Student: The target is the serine/threonine-protein kinase RsbW from Pseudonocardia: MTAEPNTTEPWLSLVVDASPALLAVVRGGIEAWLRNLRWRPEDIAPVVSAVSEAAGNAMEHAYRTEEPGTVTVDLAVERTSAGRRVCVEVSDRGSWRPAGSEPGRGNGIALMSALMAEVRVDARPEGTTVHLCSPWLHPG

The starting nanobody, numbered sequentially along its chain, is: DVQLQESGGGLVQAGGSLRLSCAASGSVSGFSIMGWWRQAPGKEREFVARILSSGSTDLADSVKGRFTISIDSAENTLALQMNRLKPEDTAVYYCFAFDGNIYWGQGTQVTVSS

A model of the two together, with the target as the first chain:
Amino acid sequence: MTAEPNTTEPWLSLVVDASPALLAVVRGGIEAWLRNLRWRPEDIAPVVSAVSEAAGNAMEHAYRTEEPGTVTVDLAVERTSAGRRVCVEVSDRGSWRPAGSEPGRGNGIALMSALMAEVRVDARPEGTTVHLCSPWLHPG
Amino acid sequence: DVQLQESGGGLVQAGGSLRLSCAASGSVSGFSIMGWWRQAPGKEREFVARILSSGSTDLADSVKGRFTISIDSAENTLALQMNRLKPEDTAVYYCFAFDGNIYWGQGTQVTVSS
């Protein structure tokens, strides 16, 4: 259970077991949520793809024990005079770190950064958080 | 199966201009994001510019005011107009596109001599 954002803007928290088979649930949840907020399909797809990369990395690499953990995907809308965007945090409580393949490094960072305006990885002993924000979207 | 092909790179003196083009095997209107990245020798690939299907653009701070990104619908290309070039703009420039799948071009060399 993650803390709720302290804003009036829309937010969503998805918590799933850290299993790659559950990526479809994450993708479907994000897509449905953004569609209900009237995001256009062409603006939804980049978010789904970037988050899928981050969540997939967490599911495949964060937990290599007999007891699988969870992956949390927290989404929040931000609004300013520049328009609106969605910011996402993908978190796990795993402690893995394969050499040279940290989440959000190499091809993973390049892919997420190609789709999102902000990408930041905060890797700690108690878990990793990947922070993503879409580009500001045209006021509709 | 989309392929991207960059063109327009070359050698130019500092202060000069170049225009890069990226041709796509499919329609450029089919991409929700297109853009340009660059990689200087020994450095990581870095963001230069992107254009969303809405027409909204985003440029790296280091190139704002000097570079312009646009879609040429008549030629079915993505363009990057690069003005007031500096030696630090020297890099391989890569076209990028997204339609649900991610596509990268092979890159075109830009060299800015002082």

How does it sit?

Tutor: Every structure and binding effect here is computed, not measured. The binder lies mainly against target helices. In CDR3, F98 meets target A45, P46, S49 and L115, I102 meets L111 and L115, and F96 meets A114. In CDR1, S32 touches target E42, while I33 rests on P46 and L115. Framework W37 covers target S113 and A114, whose backbone accepts hydrogen bonds from R50 in CDR2. Binder L52 lies against the target's loop residue P135.

Student: What's the binding outcome of L52→V + F98→S?

Tutor: A large predicted reduction, with no reliable pose. Valine shortens the side chain that reaches target P135, and serine removes the ring covering A45, P46, S49 and L115. Lost nonpolar surface is a plausible cause, at either position or both.

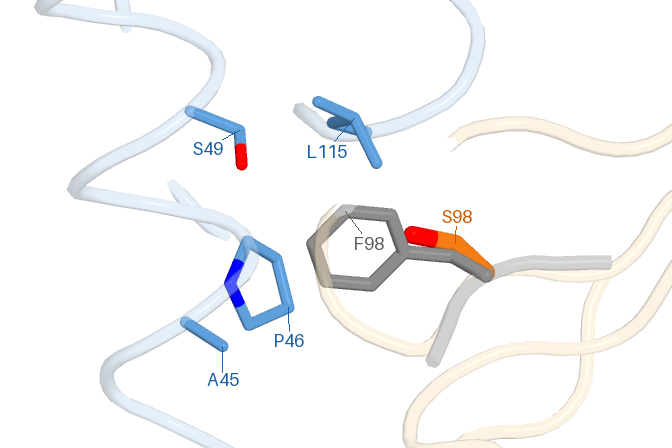
F98→S beside target A45, P46, S49 and L115, with the old side chain gray, the new one orange and target residues blue. These views use one predicted model apiece and draw its polar contacts as dashes; the description keeps to bonds found in a majority of the models.

Student: Is S32→R + F98→Y something I'd regret ordering?

Tutor: Probably; predicted binding gets far worse, and the binder has no convincing placement. Arginine might seem a natural partner for target E42, but it is much longer than serine and may not fit. Tyrosine adds a hydroxyl to the ring at 98. This pair alone can't separate their effects.

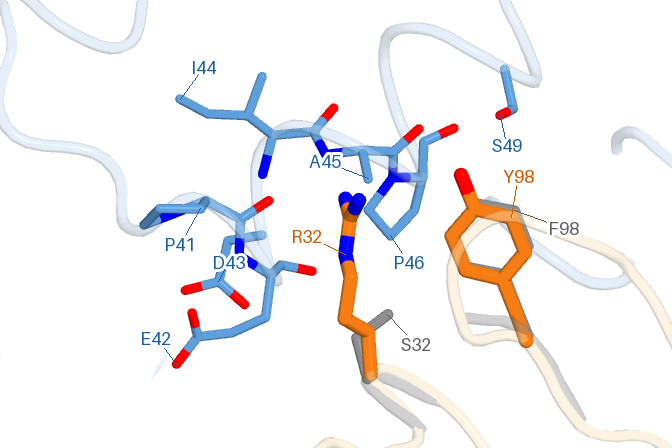
S32→R + F98→Y laid onto the earlier pose, with target P41 through P46 and S49.

Student: How does binding shift, if at all, with F98→Y + I102→L?

Tutor: It shifts upward in the prediction, making this the baseline. Y98 keeps the ring's contacts and adds hydrogen bonds to target S49 and the backbone of A45. L102 stays on target L111 but trades L115 for A114, and binder S32 eases away from E42. Either mutation may supply the gain. Since tyrosine is acceptable here, S32→R looks the likelier problem in the previous design.

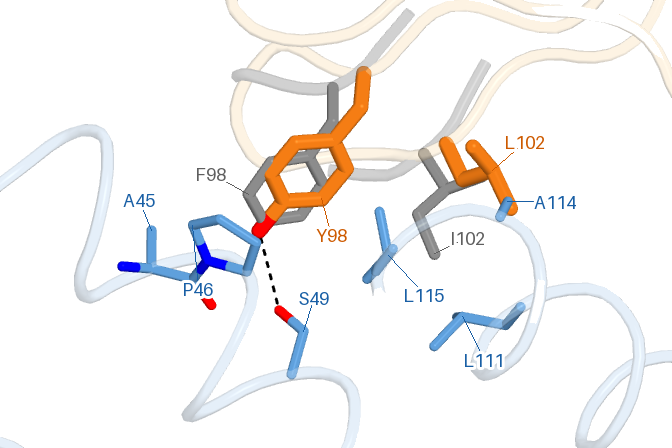
F98→Y + I102→L with target A45, P46, S49, L111, A114 and L115.

Student: Does S32→R + D58→W represent an improvement?

Tutor: No, a large predicted regression, without a dependable pose. In the baseline, S32 only grazes target E42, and D58 in CDR2 only grazes P135. Both replacements are bulky, so crowding is possible. Suspicion of arginine at 32 grows, though tryptophan could also contribute.

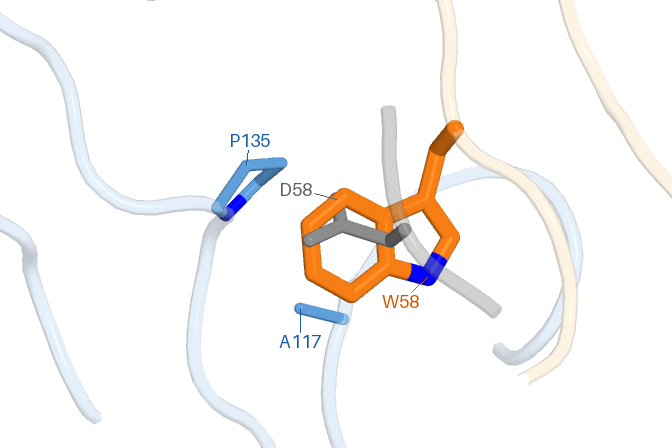
D58→W with target A117 and P135.

Student: Were the binder to carry S32→N + F96→I, how would it fare?

Tutor: Likely better than the baseline, which it replaces. N32 turns a faint touch into a hydrogen bond with the backbone of target E42, a job suited to a short amide. I96 keeps the contact with target A114 without an aromatic ring. Binder Y98 loses its hydrogen bond to A45, yet the pair comes out ahead; how the credit divides is unknown.

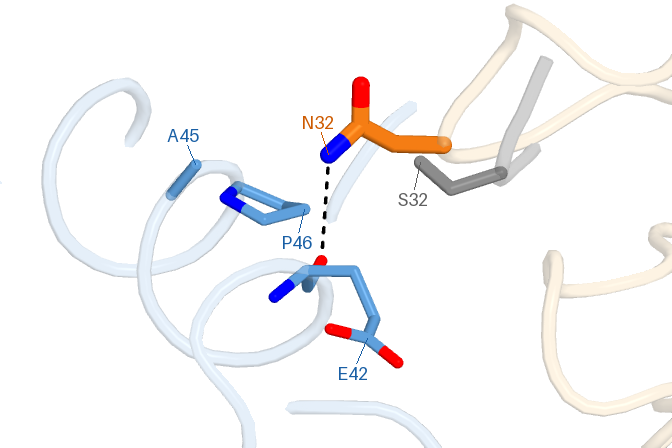
S32→N with target E42, A45 and P46.

Student: What happens to binding with Y98→W + N101→D?

Tutor: It is predicted to go up, and both mutations carry forward. Y98 lies against target P46, L111 and L115 and hydrogen-bonds to S49. W98 gives up that bond and the L111 contact, and spreads over A45, P46, S49 and L115. A broader ring may suit this mostly nonpolar patch. CDR3 position 101 has no lasting target contact before or after, but an indirect effect remains possible.

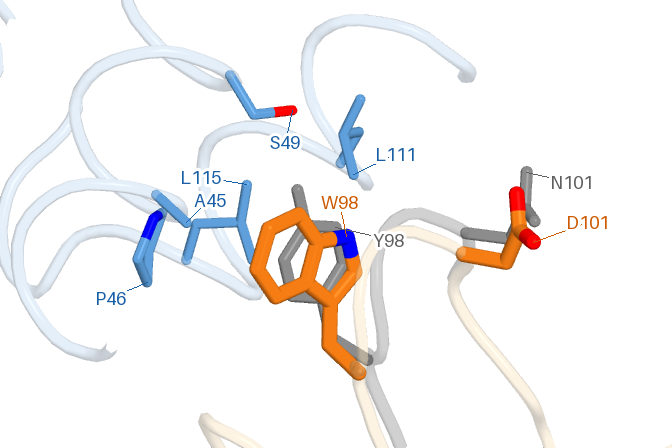
Y98→W + N101→D with target A45, P46, S49, L111 and L115.

Student: What's the outcome of R50→W + S56→Q?

Tutor: A steep reduction in predicted binding, and the pose becomes uncertain. In the baseline, R50 hydrogen-bonds to the backbone of target S113, A114 and M116, while S56 in CDR2 touches H138 and bonds to its backbone. Tryptophan cannot reproduce arginine's spread of hydrogen-bond donors, which may be the main loss, although glutamine also lengthens position 56.

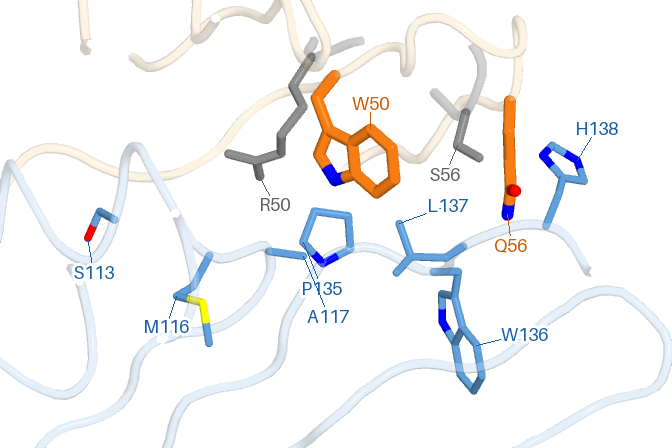
R50→W + S56→Q with target S113, M116, A117 and P135 through H138.

Student: Would I regret ordering R50→Q + D58→L?

Tutor: Probably; modelled binding is much worse, with no trustworthy pose. Glutamine can donate hydrogen bonds, but it is shorter than arginine and uncharged, so it may not reach the same target backbone. D58 only brushes target A117, though replacing its charge with leucine could matter too. Both designs lacking R50 fare badly, each with a second mutation.

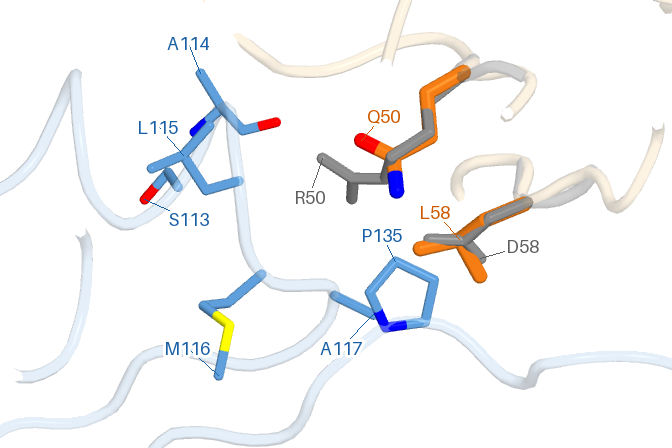
R50→Q + D58→L laid onto the earlier pose, with target S113 through A117 and P135.

Student: Can you tell me how binding shifts with S54→G + S56→A?

Tutor: It doesn't shift meaningfully in the prediction, so the baseline stays. CDR2 position 54 skims target R40 as either serine or glycine. A56 loses the hydrogen bond and contact with target H138 and merely brushes W136. That suggests the H138 bond is dispensable, unless glycine compensates.

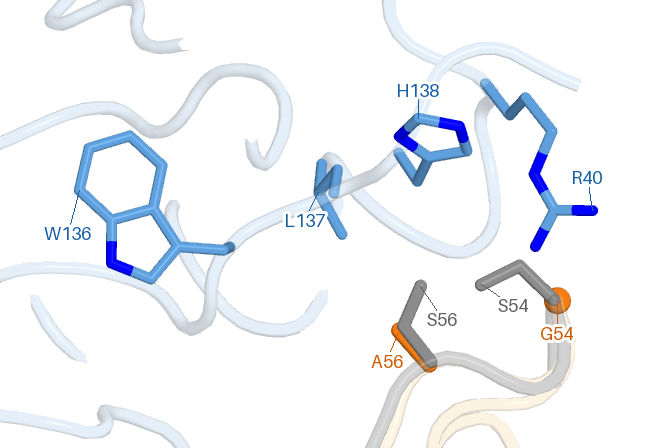
S54→G + S56→A with target R40, W136, L137 and H138.

Student: Is S54→W + L102→M an improvement?

Tutor: No, predicted binding regresses sharply, and no clear pose emerges. Tryptophan adds bulk where serine scarcely reaches target R40. Methionine replaces the branched leucine on target L111 and A114 with a longer, more flexible chain. Either could disturb the fit.

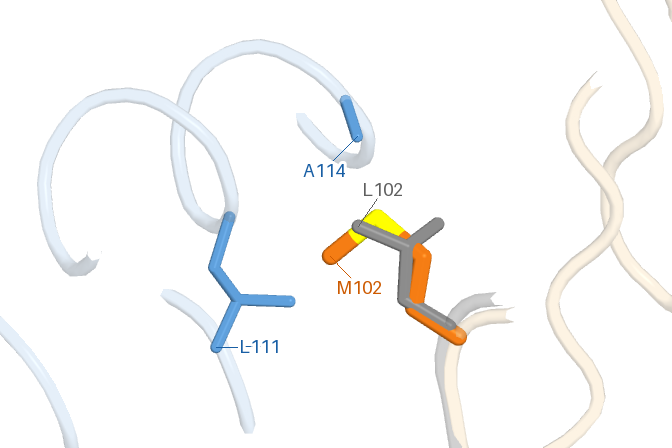
L102→M laid onto the earlier pose, with target L111 and A114.

Student: How would a binder carrying S54→E + L102→Y fare?

Tutor: Likely far worse than the baseline, again without a credible pose. Glutamate could in principle pair with target R40, but nothing shows that it does. Tyrosine brings a large, polar-tipped ring to the nonpolar spot at target L111 and A114, which may suit leucine better.

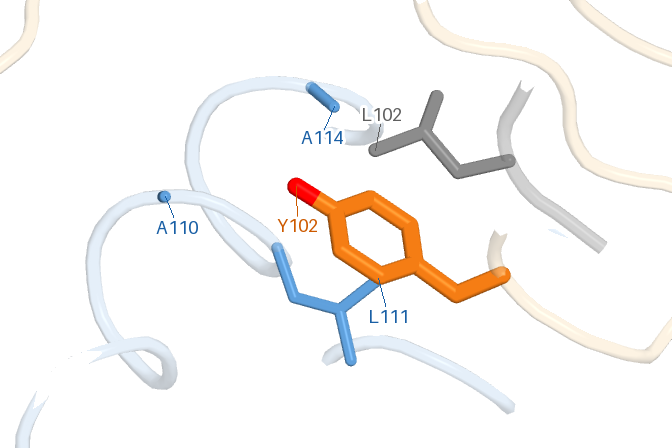
L102→Y with target A110, L111 and A114.

Student: What happens with S54→A + L102→F?

Tutor: Predicted binding falls a long way, and the placement is unreliable. Alanine is a small change near target R40, where glycine appears tolerated. I therefore suspect the rigid ring replacing leucine against target L111 and A114, though it isn't isolated.

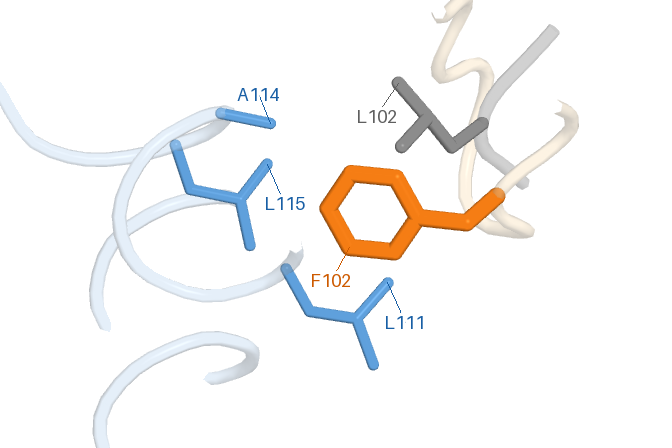
L102→F with target L111, A114 and L115.

Student: What's the binding outcome of S53→I + L102→F?

Tutor: A large predicted reduction, although this design does have a pose. S53 in CDR2 is only just in reach of target R40 and E42, whereas I53 rests against E42. F102 keeps target L111 and A114 and adds L115. These added contacts don't explain the drop. Phenylalanine at 102 is common to this design and the last, which suggests a poor fit.

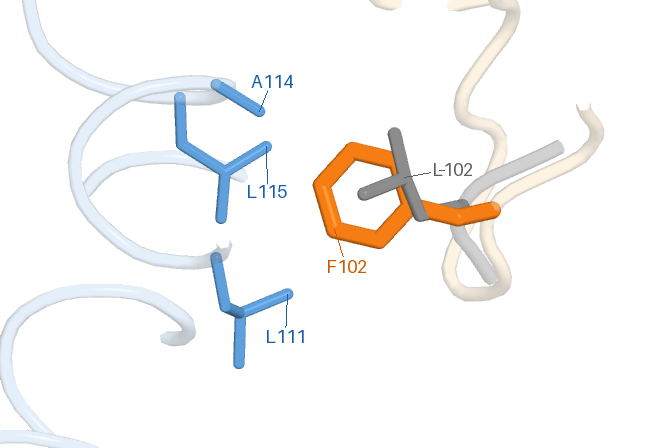
L102→F in the design with S53→I, beside target L111, A114 and L115.

Student: Is N32→S + W98→F an order I'd regret?

Tutor: Probably; computed binding gets much worse. Both positions return to their starting residues. S32 still touches target E42 but loses the backbone hydrogen bond. F98 meets the same A45, P46, S49 and L115 with a smaller ring, and binder S56 loses its packing against H138. The result supports keeping N32 and W98 together without saying which matters more.

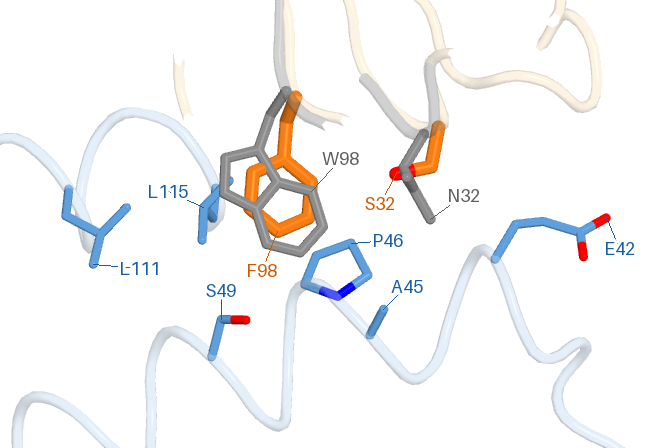
N32→S + W98→F with target E42, A45, P46, S49, L111 and L115.

Student: How does binding shift with N32→S + W98→Y?

Tutor: It shifts far downward in the prediction. S32 again touches target E42 without the hydrogen bond. Y98 covers the same residues as tryptophan and bonds to target S49 and the A45 backbone, yet this does not rescue the design. Those bonds apparently can't make up for losing the amide, the larger ring, or both.

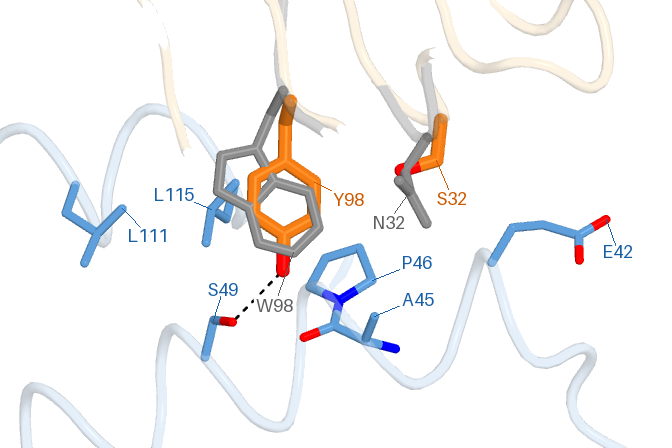
N32→S + W98→Y with target E42, A45, P46, S49, L111 and L115.

Student: Does S56→T + D58→L improve binding?

Tutor: No, it is a major predicted regression with no settled pose. Threonine keeps a hydroxyl but adds a branch where serine meets target H138. Since alanine seems tolerated there, crowding is more plausible than a lost bond. Alternatively, D58 may matter: every design replacing it fares badly, though its slight contact with target A117 doesn't explain why.

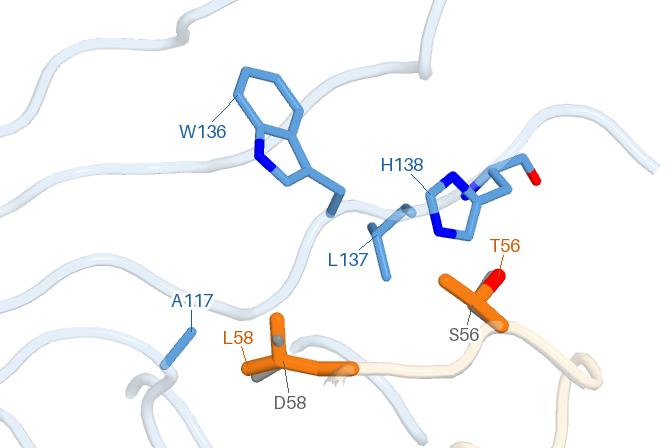
S56→T + D58→L laid onto the earlier pose, with target A117, W136, L137 and H138.

Student: Which design is best overall?

Tutor: The one carrying S32→N + F96→I + F98→W + N101→D + I102→L. It is predicted to bind far better than the start, with a confidently modelled interface. Its sequence is: DVQLQESGGGLVQAGGSLRLSCAASGSVSGFNIMGWWRQAPGKEREFVARILSSGSTDLADSVKGRFTISIDSAENTLALQMNRLKPEDTAVYYCIAWDGDLYWGQGTQVTVSS

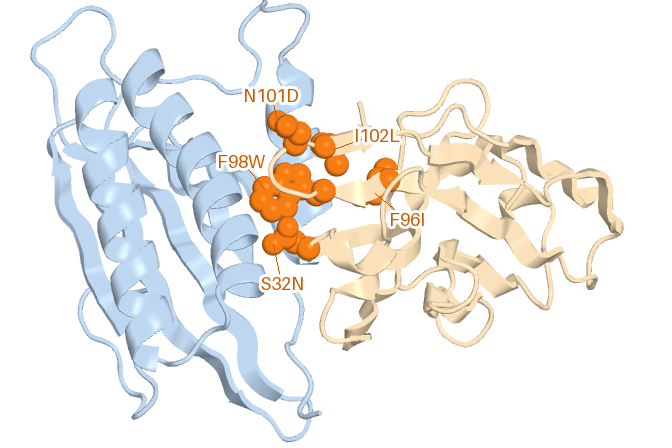
The final complex, with the target pale blue, the binder pale orange and side chains that differ from the start as orange spheres.

Student: So what does this target want from a binder?

Tutor: The predictions favor nonpolar cover over its helices, along with hydrogen bonds to its backbone. That means a broad aromatic at binder 98, preferably tryptophan, over target A45, P46, S49 and L115, and leucine at 102 against L111 and A114. For the backbone, they favor asparagine at 32 for target E42 and arginine at 50 for S113, A114 and M116. Binder I33, W37 and L52 supply further packing, though the first two are never varied.

The predictions favor keeping binder 54 and 56 small and retaining D58. They lean against arginine at 32, serine at 98, and methionine or aromatic rings at 102. Because all the mutations come in pairs, each single-position preference is an inference.